# Mutating an antibody Fv against a Caenorhabditis remanei DUF38 protein

The antibody covered a stretch of β-sheet and its adjoining loops on the DUF38 domain-containing protein of Caenorhabditis remanei. The strands presented aromatic and charged side chains, while the loops added arginines, a histidine and some hydrophobic surface.

Target sequence: MEYKEVEKAEMRRMMDSDQWKEGKRFEFSGGPQFPVSIDNLAHLDSFRVDMKTLTNADLVMIRDILLKSTNISFGDFYMIHPIRLSDASKVFGSLNSVNSIIVKHPNPMFKFKISIDRRHFYIEKVSC

Starting Fv: VH: EVQLVESGGGLVQPGGSLRLSCAASGFTFSRHIMSWVRQAPGKGLEWVANIGTFESSTYYLDSLKGRFTISRDNAKNSLYLQMNSLRAEDTAVYYCAREPPYDPDLKVPWGQGTLVTVSS VL: DIQMTQSPSSLSASVGDRVTITCRASQGIDDDLAWYQQKPGKAPKLLLYAADTLQSGVPSRFSGSGSGTDFTLTISSLQPEDFATYYCQQLYDYPLTFGQGTKVEIK

Predicted complex (target, then binder):
């Protein structure tokens, strides 16, 4: 599913549908902020969304989603306001490189790599 | 060698259109935020637009929205600026540039610029 | 929009002098500030970003400081090749505004 500049009410109606619940890919861009809670992305295989920023609460929510995820392979949050790498590391763990963090998963067959390049917060599933 | 090369500038009448291109080489273009910045003759630098690594995350100087469109083709390592309804005040050298990353060892290239002149 | 005000607009100095250029933001921008050098007829060149991070290959006589609203570019010992115009740019929020520039002339 790909959406551009969708009203909040329309987004909420779409997310109640069976079609949404079975969706695998989603994109929201061109608006100031993805209009609903980011936990609505948890069932997707891949997504790209624009955010004003990622708050510390958003980062905690992302961490919790990833620890439970069996299906996310890629995520991209485009942030109008960059976040500090130190804020991300407080939630996800120590930096693995200049701008990346490895997040361990209960399933030992894979892990997540978070990469932060100023305005992009990338999530990638990586095989162990 | 990391390079950006602009093209597509020239003389155009008010109300006309031009498409600027920027060819990138020597780095993984698809992983970087790209910008257009302009400089009117004898004046300072003015940010025009940014595009994220994905084609739809675009942001513009407010006065240019609706007239200018930034786009990218990651398969061709190319950045574009479509300029419509051009005005005399759009006369400038247009630079493509890579937005500074967090890694200080990465080069942050600017092109040499392409001149756009809007006059009758 | 975040306005960036540079000071001074121009200066003249001798080779070997310590030069400082200031940039003030109209609101807080954390450390999301870049400094550029532009020589006549050439494209801008990034010197520093994140207020104080020196780009690889830039001479160590260039340094930056500041956070929030007040930022400084320092050239510790001015060289003949440092004749240029210097710009700050905030990278905190769109539009990513530049300062008006500071022209450095060497006597």
């Amino acid at each position: 599913m790909e959406y551009k500049e969708v009203e909040k009410a329309e987004m909420r109606r779409m997310m109640d549908s069976d079609q949404w619940k079975e969706g695998k890919r989603f994109e929201f861009s061109g608006g100031p902020q993805f209009p609903v809670s980011i936990d609505n992305l948890a069932h997707l295989d891949s997504f790209r969304v624009d955010m004003k920023t990622l708050t510390n609460a958003d980062l905690v929510m992302i961490r919790d989603i990833l620890l439970k995820s069996t299906n996310i392979s890629f995520g991209d949050f485009y942030m109008i306001h960059p976040i500090r790498l130190s804020d991300a590391s407080k939630v996800f763990g120590s930096l693995n490189s200049v701008n990346s963090i490895i997040v361990k998963h209960p399933n030992p067959m894979f892990k997540f790599k978070i990469s932060i390049d100023r305005r992009h917060f990338y999530i990638e599933k990586v095989s162990c | 060698e990391v390079q950006l090369v602009e093209s597509g500038g020239g003389l155009v009448q008010p109300g006309g259109s031009l498409r600027l291109s920027c060819a990138a080489s020597g780095f993984t273009f698809s992983r970087h935020i790209m910008s257009w910045v302009r400089q009117a003759p004898g004046k300072g630098l003015e940010w025009v637009a940014n595009i994220g690594t994905f084609e739809s995350s675009t942001y513009y100087l407010d006065s240019l929205k609706g007239r200018f469109t930034i786009s990218r083709d990651n398969a061709k390592n190319s950045l574009y600026l479509q300029m419509n309804s051009l005005r005399a005040e759009d006369t400038a050298v247009y630079y493509c540039a890579r937005e500074p990353p967090y890694d200080p060892d990465l080069k942050v290239p600017w092109g040499q610029g392409t001149l756009v002149t809007v006059s009758s | 929009d975040i306005q960036m005000t540079q000071s001074p607009s121009s200066l003249s100095a001798s080779v070997g002098d310590r030069v400082t250029i200031t940039c003030r933001a109209s609101q807080g921008i954390d450390d999301d500030l870049a400094w550029y050098q532009q020589k006549p007829g050439k494209a801008p060149k990034l010197l520093l970003y994140a207020a104080d991070t020196l780009q690889s290959g830039v001479p160590s006589r260039f340094s930056g400081s500041g956070s929030g609203t007040d930022f400084t570019l320092t050239i510790s010992s001015l060289q003949p090749e440092d004749f240029a115009t210097y710009y700050c740019q905030q990278l905190y929020d769109y539009p990513l505004t530049f300062g008006q520039g500071t022209k450095v002339e060497i006597k």

All structures here were predicted, and every outcome was computed from the modelled interface rather than measured. Antibody residues are marked HC (heavy chain) or LC (light chain), and residues without either label belong to the target. Numbering runs sequentially along each chain. Each mutant was made from, and compared with, the best design at that point, called the parent sequence.

## LC D30W

LC Asp30, in CDR-L1, only grazed target Arg84. With tryptophan in its place, the mutant ranked far lower and was dropped. No reliable complex was predicted. The mutation probably removed a useful negative charge near the arginine, and the large indole may also have been hard to accommodate.

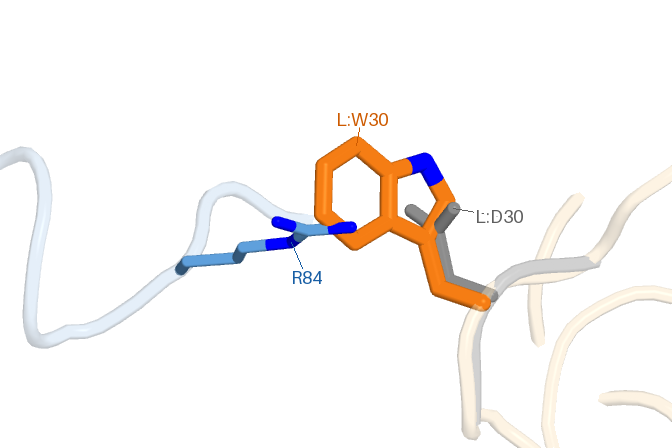
LC D30W laid onto the parent's pose near target Arg84, with the old side chain in gray, the new one in orange and the target in blue. Dashes in these pictures mark polar contacts in a single prediction; the text counts only contacts that most of the models share.

## HC N50W and F54N

Both positions lay in CDR-H2, where HC Asn50 made marginal contact with target Arg119 and HC Phe54 rested against Arg48. The modelled interaction got much weaker, so the parent sequence was kept. The antibody could not be placed with confidence. Crowding by the tryptophan or loss of the phenyl ring's packing could have been responsible, but the two mutations were not tested separately.

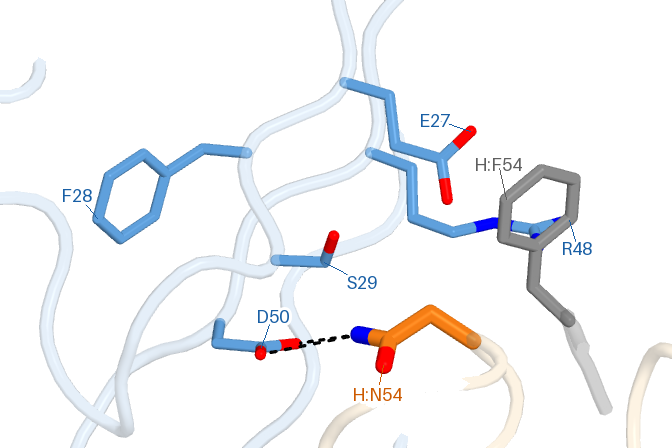
HC F54N with target Glu27, Phe28, Ser29, Arg48 and Asp50.

## LC L91W

In CDR-L3, LC Leu91 hydrogen-bonded to target Arg119 through its backbone. Changing it to tryptophan left the ranking about level, and the parent sequence retained leucine. LC Trp91 made the same bond, which suggested that another large hydrophobic side chain could support this main-chain contact.

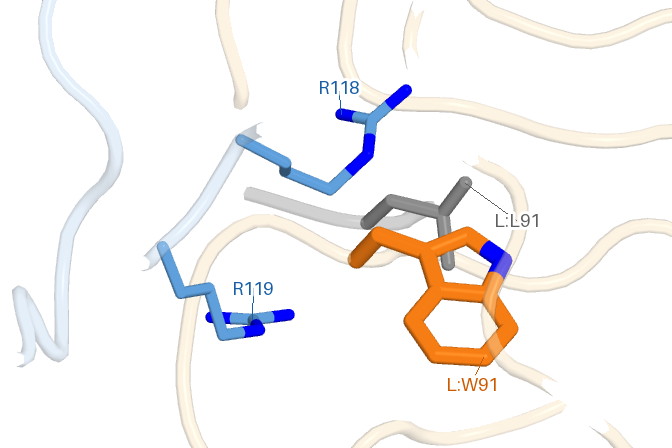
LC L91W beside target Arg118 and Arg119.

## HC S57D

HC Ser57 of CDR-H2 formed a hydrogen bond with target Asp50 and lay against Tyr78. The aspartate mutant ranked far below the parent sequence and was discarded. Its position on the target was uncertain. A hydroxyl can donate a hydrogen bond to a carboxylate, whereas a second carboxylate would most likely have repelled Asp50.

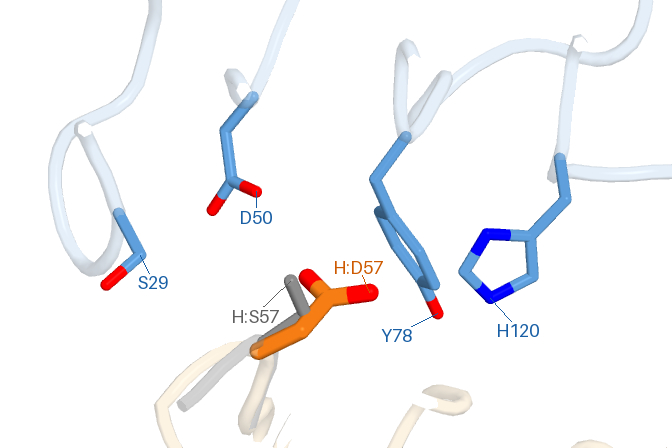
HC S57D overlaid on the parent's pose, with target Ser29, Asp50, Tyr78 and His120.

## HC G52M

Methionine replaced HC Gly52, a CDR-H2 residue just within reach of target Tyr78 and His120. This made the modelled interaction far weaker, and glycine stayed. The prediction gave no dependable arrangement of the complex. Glycine fits tight spaces and permits unusual backbone angles, and either property may have mattered here.

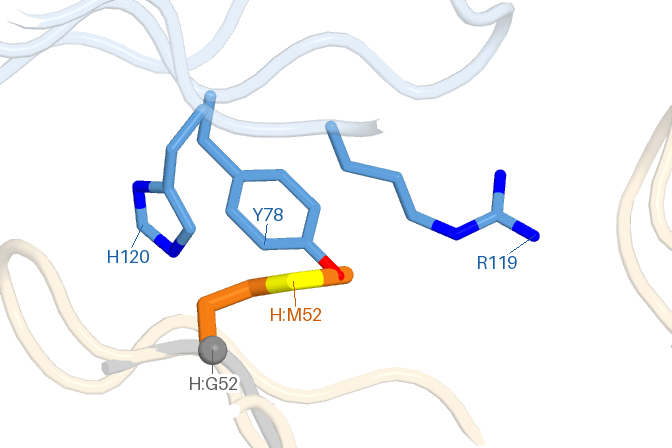
HC G52M placed on the parent's pose, with target Tyr78, Arg119 and His120.

## LC L96E

LC Leu96, in CDR-L3, lightly brushed target Arg119. The glutamate mutant ranked higher and became the parent sequence. LC Glu96 formed a salt bridge with Arg119, while HC Glu99 lost its packing against that arginine. The gain probably came from giving the positive guanidinium group a charged partner where leucine had offered little.

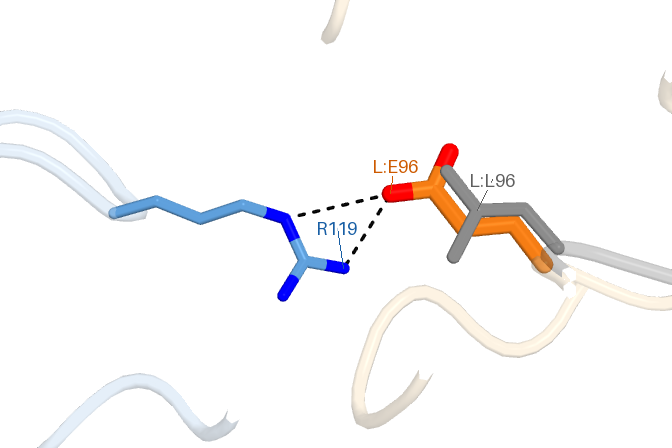
LC L96E next to target Arg119.

## HC Y59H

HC Tyr59 in CDR-H2 packed against target Gly31, Tyr78 and Ile80 and hydrogen-bonded to Asp50. With histidine there, the modelled interaction became much weaker, and the mutation was not kept. No trustworthy pose emerged. The shorter imidazole may have been unable to reach Asp50 while covering the same hydrophobic surface.

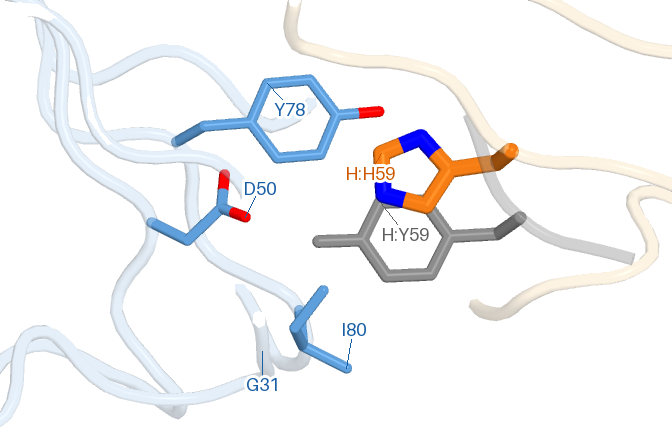
HC Y59H among target Gly31, Asp50, Tyr78 and Ile80.

## HC D103E

This mutation added one methylene to HC Asp103, a CDR-H3 residue in contact with target Val98. The mutant ranked far lower, leaving the parent sequence unchanged. Its binding mode could not be confidently modelled, and the Val98 contact did not explain so large a loss.

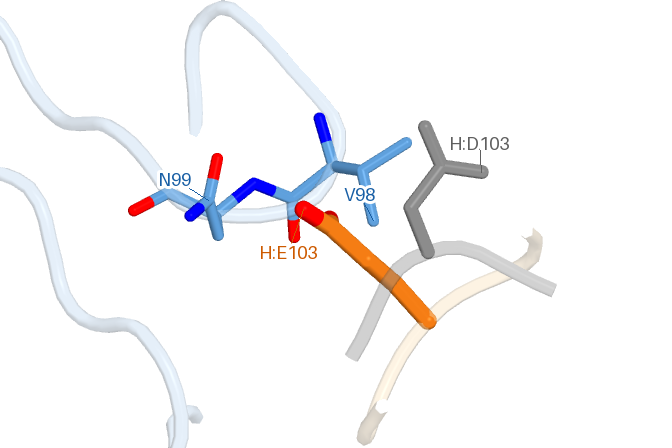
HC D103E superposed on the parent's pose, near target Val98 and Asn99.

## LC D93Q

In the parent sequence, LC Asp93 of CDR-L3 lay against target His81 and hydrogen-bonded to it. Glutamine made the modelled interaction much weaker and was set aside. There was no reliable complex to inspect. The short, charged aspartate may have met the histidine in a way that a longer, neutral amide could not.

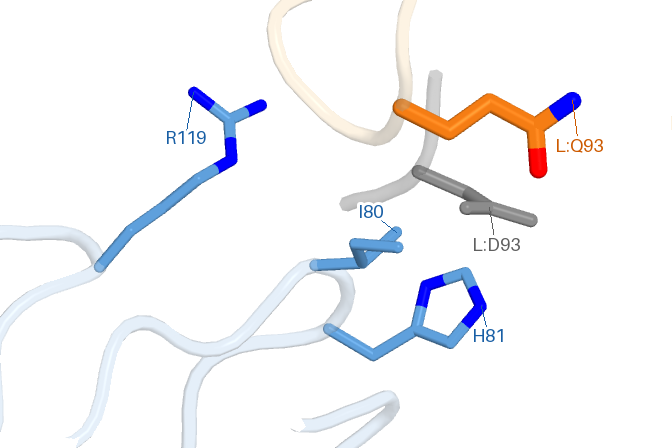
LC D93Q with target Ile80, His81 and Arg119.

## LC L91N

LC Leu91, with its backbone bond to target Arg119, was next changed to asparagine. The result ranked far lower, so leucine remained. The antibody's placement was doubtful. Since tryptophan had been tolerated in an earlier parent sequence, hydrophobic bulk here plausibly held CDR-L3 in shape, a job poorly suited to a small polar residue.

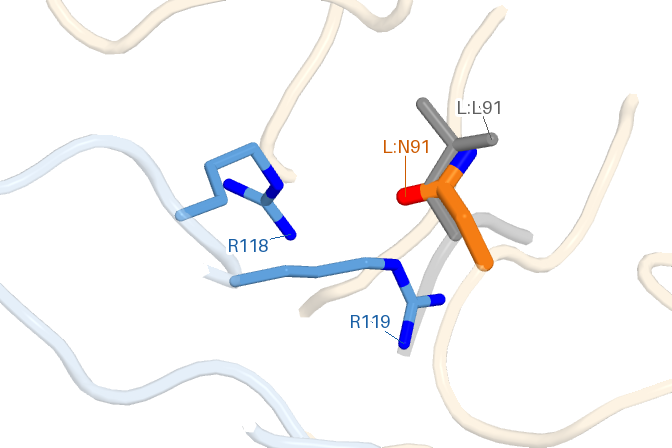
LC L91N beside target Arg118 and Arg119.

## HC Y102F and LC Y94H

HC Tyr102 in CDR-H3 hydrogen-bonded to the backbone of target Ile83 and nestled against Leu85, Ile116, Asp117 and Arg118. LC Tyr94 in CDR-L3 hydrogen-bonded to Tyr78 and Arg119 and contacted Ile80 and Arg119. The modelled interaction got stronger with the pair of mutations, and both were carried forward.

HC Phe102 kept the packing, lost the bond to Ile83 and used its own backbone to bond with Asp117. LC His94 retained the Tyr78 bond and the packing against Arg119, but gave up the Arg119 bond and the Ile80 contact. Phenylalanine may have settled better into a partly hydrophobic site, though neither mutation could be credited alone.

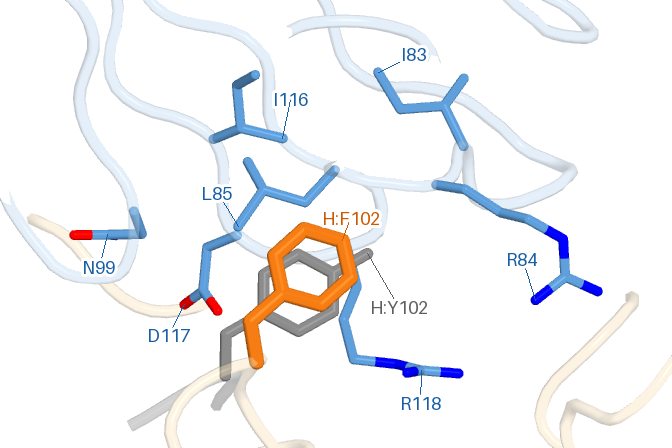
HC Y102F with target Ile83, Arg84, Leu85, Asn99, Ile116, Asp117 and Arg118.

## HC T53Y

HC Thr53, in CDR-H2, touched target His120 and shared a hydrogen bond with it. Tyrosine ranked higher and entered the parent sequence. HC Tyr53 packed against His120 and bonded to it through the backbone, while neighbouring HC Phe54 gained contact with Tyr122. The threonine hydroxyl therefore seemed dispensable, and the aromatic ring may have helped seat the loop on the sheet.

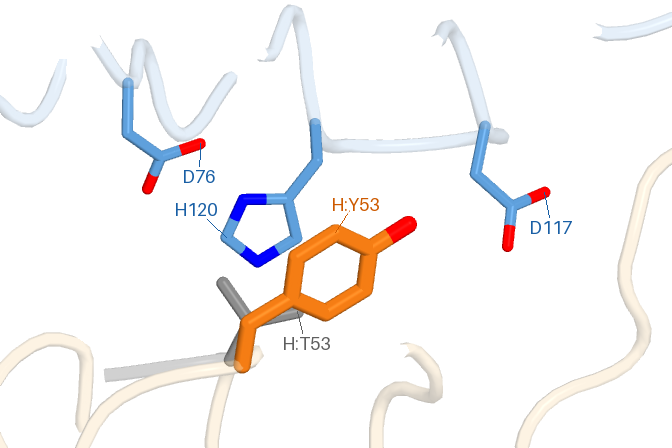
HC T53Y near target Asp76, Asp117 and His120.

## HC P101T

HC Pro101 in CDR-H3 made only glancing contact with target Asp117 and Arg118. Threonine gave a stronger modelled interaction and was adopted. HC Thr101 packed against Asp117, HC Phe102 gained contact with Ile83 and Arg84, and HC Asn50 formed a hydrogen bond to Tyr78. LC Leu91 lost its packing against Arg118. Removing the proline's backbone constraint may have let CDR-H3 fit more closely, with small adjustments spreading across the interface.

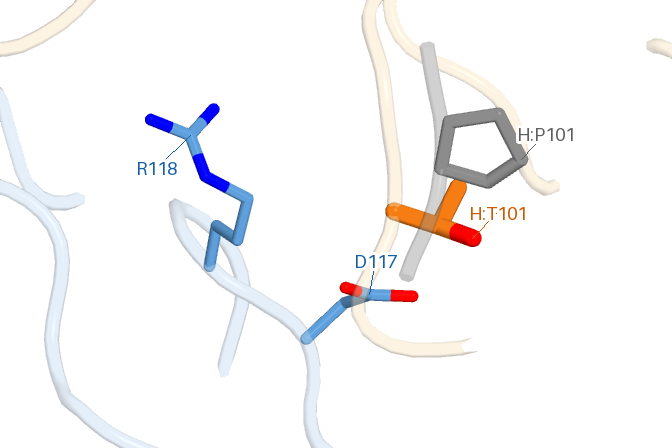
HC P101T beside target Asp117 and Arg118.

## HC G52Y

HC Gly52, still only skimming target Tyr78 and His120, was replaced by tyrosine. This mutant ranked far lower and was not retained.

HC Tyr52 packed against Tyr78, Met79 and Arg119 and hydrogen-bonded to Arg119 and the Met79 backbone. HC Tyr53 also reached Tyr78, and LC Asp32 reached Pro82. However, His120 lost its packing with HC Ile33 and its bond to the HC Tyr53 backbone, and the bond from HC Asn50 to Tyr78 disappeared. Together with the methionine result, this suggested that bulk here displaced the surrounding residues at a cost that new contacts did not repay.

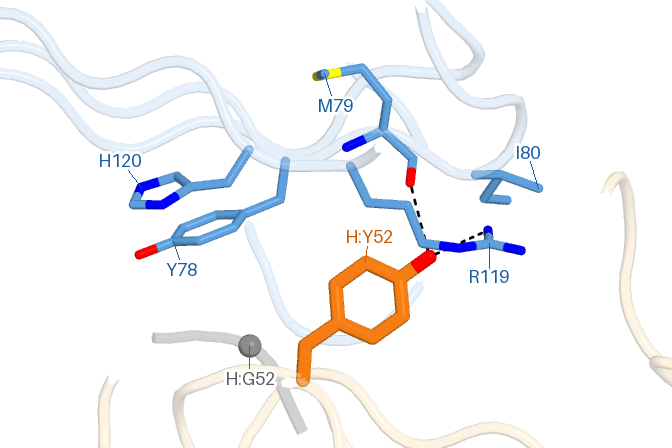
HC G52Y with target Tyr78, Met79, Ile80, Arg119 and His120.

## The final design

The best design carried HC T53Y, P101T and Y102F together with LC Y94H and L96E. It ranked far higher than the starting Fv, and its interface was predicted with confidence.

Final Fv: VH: EVQLVESGGGLVQPGGSLRLSCAASGFTFSRHIMSWVRQAPGKGLEWVANIGYFESSTYYLDSLKGRFTISRDNAKNSLYLQMNSLRAEDTAVYYCAREPTFDPDLKVPWGQGTLVTVSS VL: DIQMTQSPSSLSASVGDRVTITCRASQGIDDDLAWYQQKPGKAPKLLLYAADTLQSGVPSRFSGSGSGTDFTLTISSLQPEDFATYYCQQLYDHPETFGQGTKVEIK

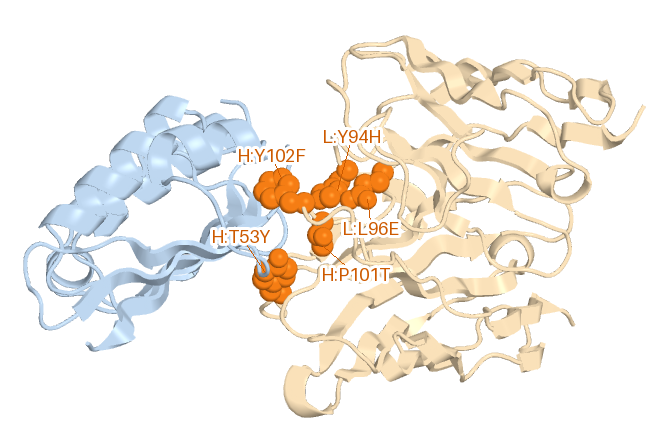
The whole final complex, with the target in pale blue, the antibody in pale orange and the side chains that differ from the start as orange spheres.

## What this target wants from a binder

The predictions favored acidic side chains facing the target's loop arginines. In the final model, LC Glu96 paired with Arg119, HC Glu99 with Arg118 and Arg119, LC Asp32 with Arg118, and LC Asp30 and LC Asp31 with Arg84. Aspartate was also preferred to glutamine at LC 93, beside His81. The acidic part of the sheet was met by hydroxyls, with HC Ser57 and HC Tyr59 bonding to Asp50 and HC Ser56 to Glu27.

Aromatic rings supplied much of the favored packing. HC Tyr53 covered His120, HC Phe54 lay against Arg48, Phe74, Asp76 and Tyr122, HC Tyr59 covered Tyr78 and Ile80, and HC Phe102 sat by Leu85 and Ile116. In support, the models favored glycine at HC 52, threonine over proline at HC 101, and a large hydrophobic residue at LC 91.

The predictions argued against bulk at HC 52, a negative charge beside target Asp50, histidine at HC 59, a small polar residue at LC 91 and tryptophan at LC 30. They also disfavored HC N50W combined with F54N, and even the conservative HC D103E. Overall, they favored matching the target's local charge and refining the fit while preserving the contacts around Tyr78, Arg119 and His120.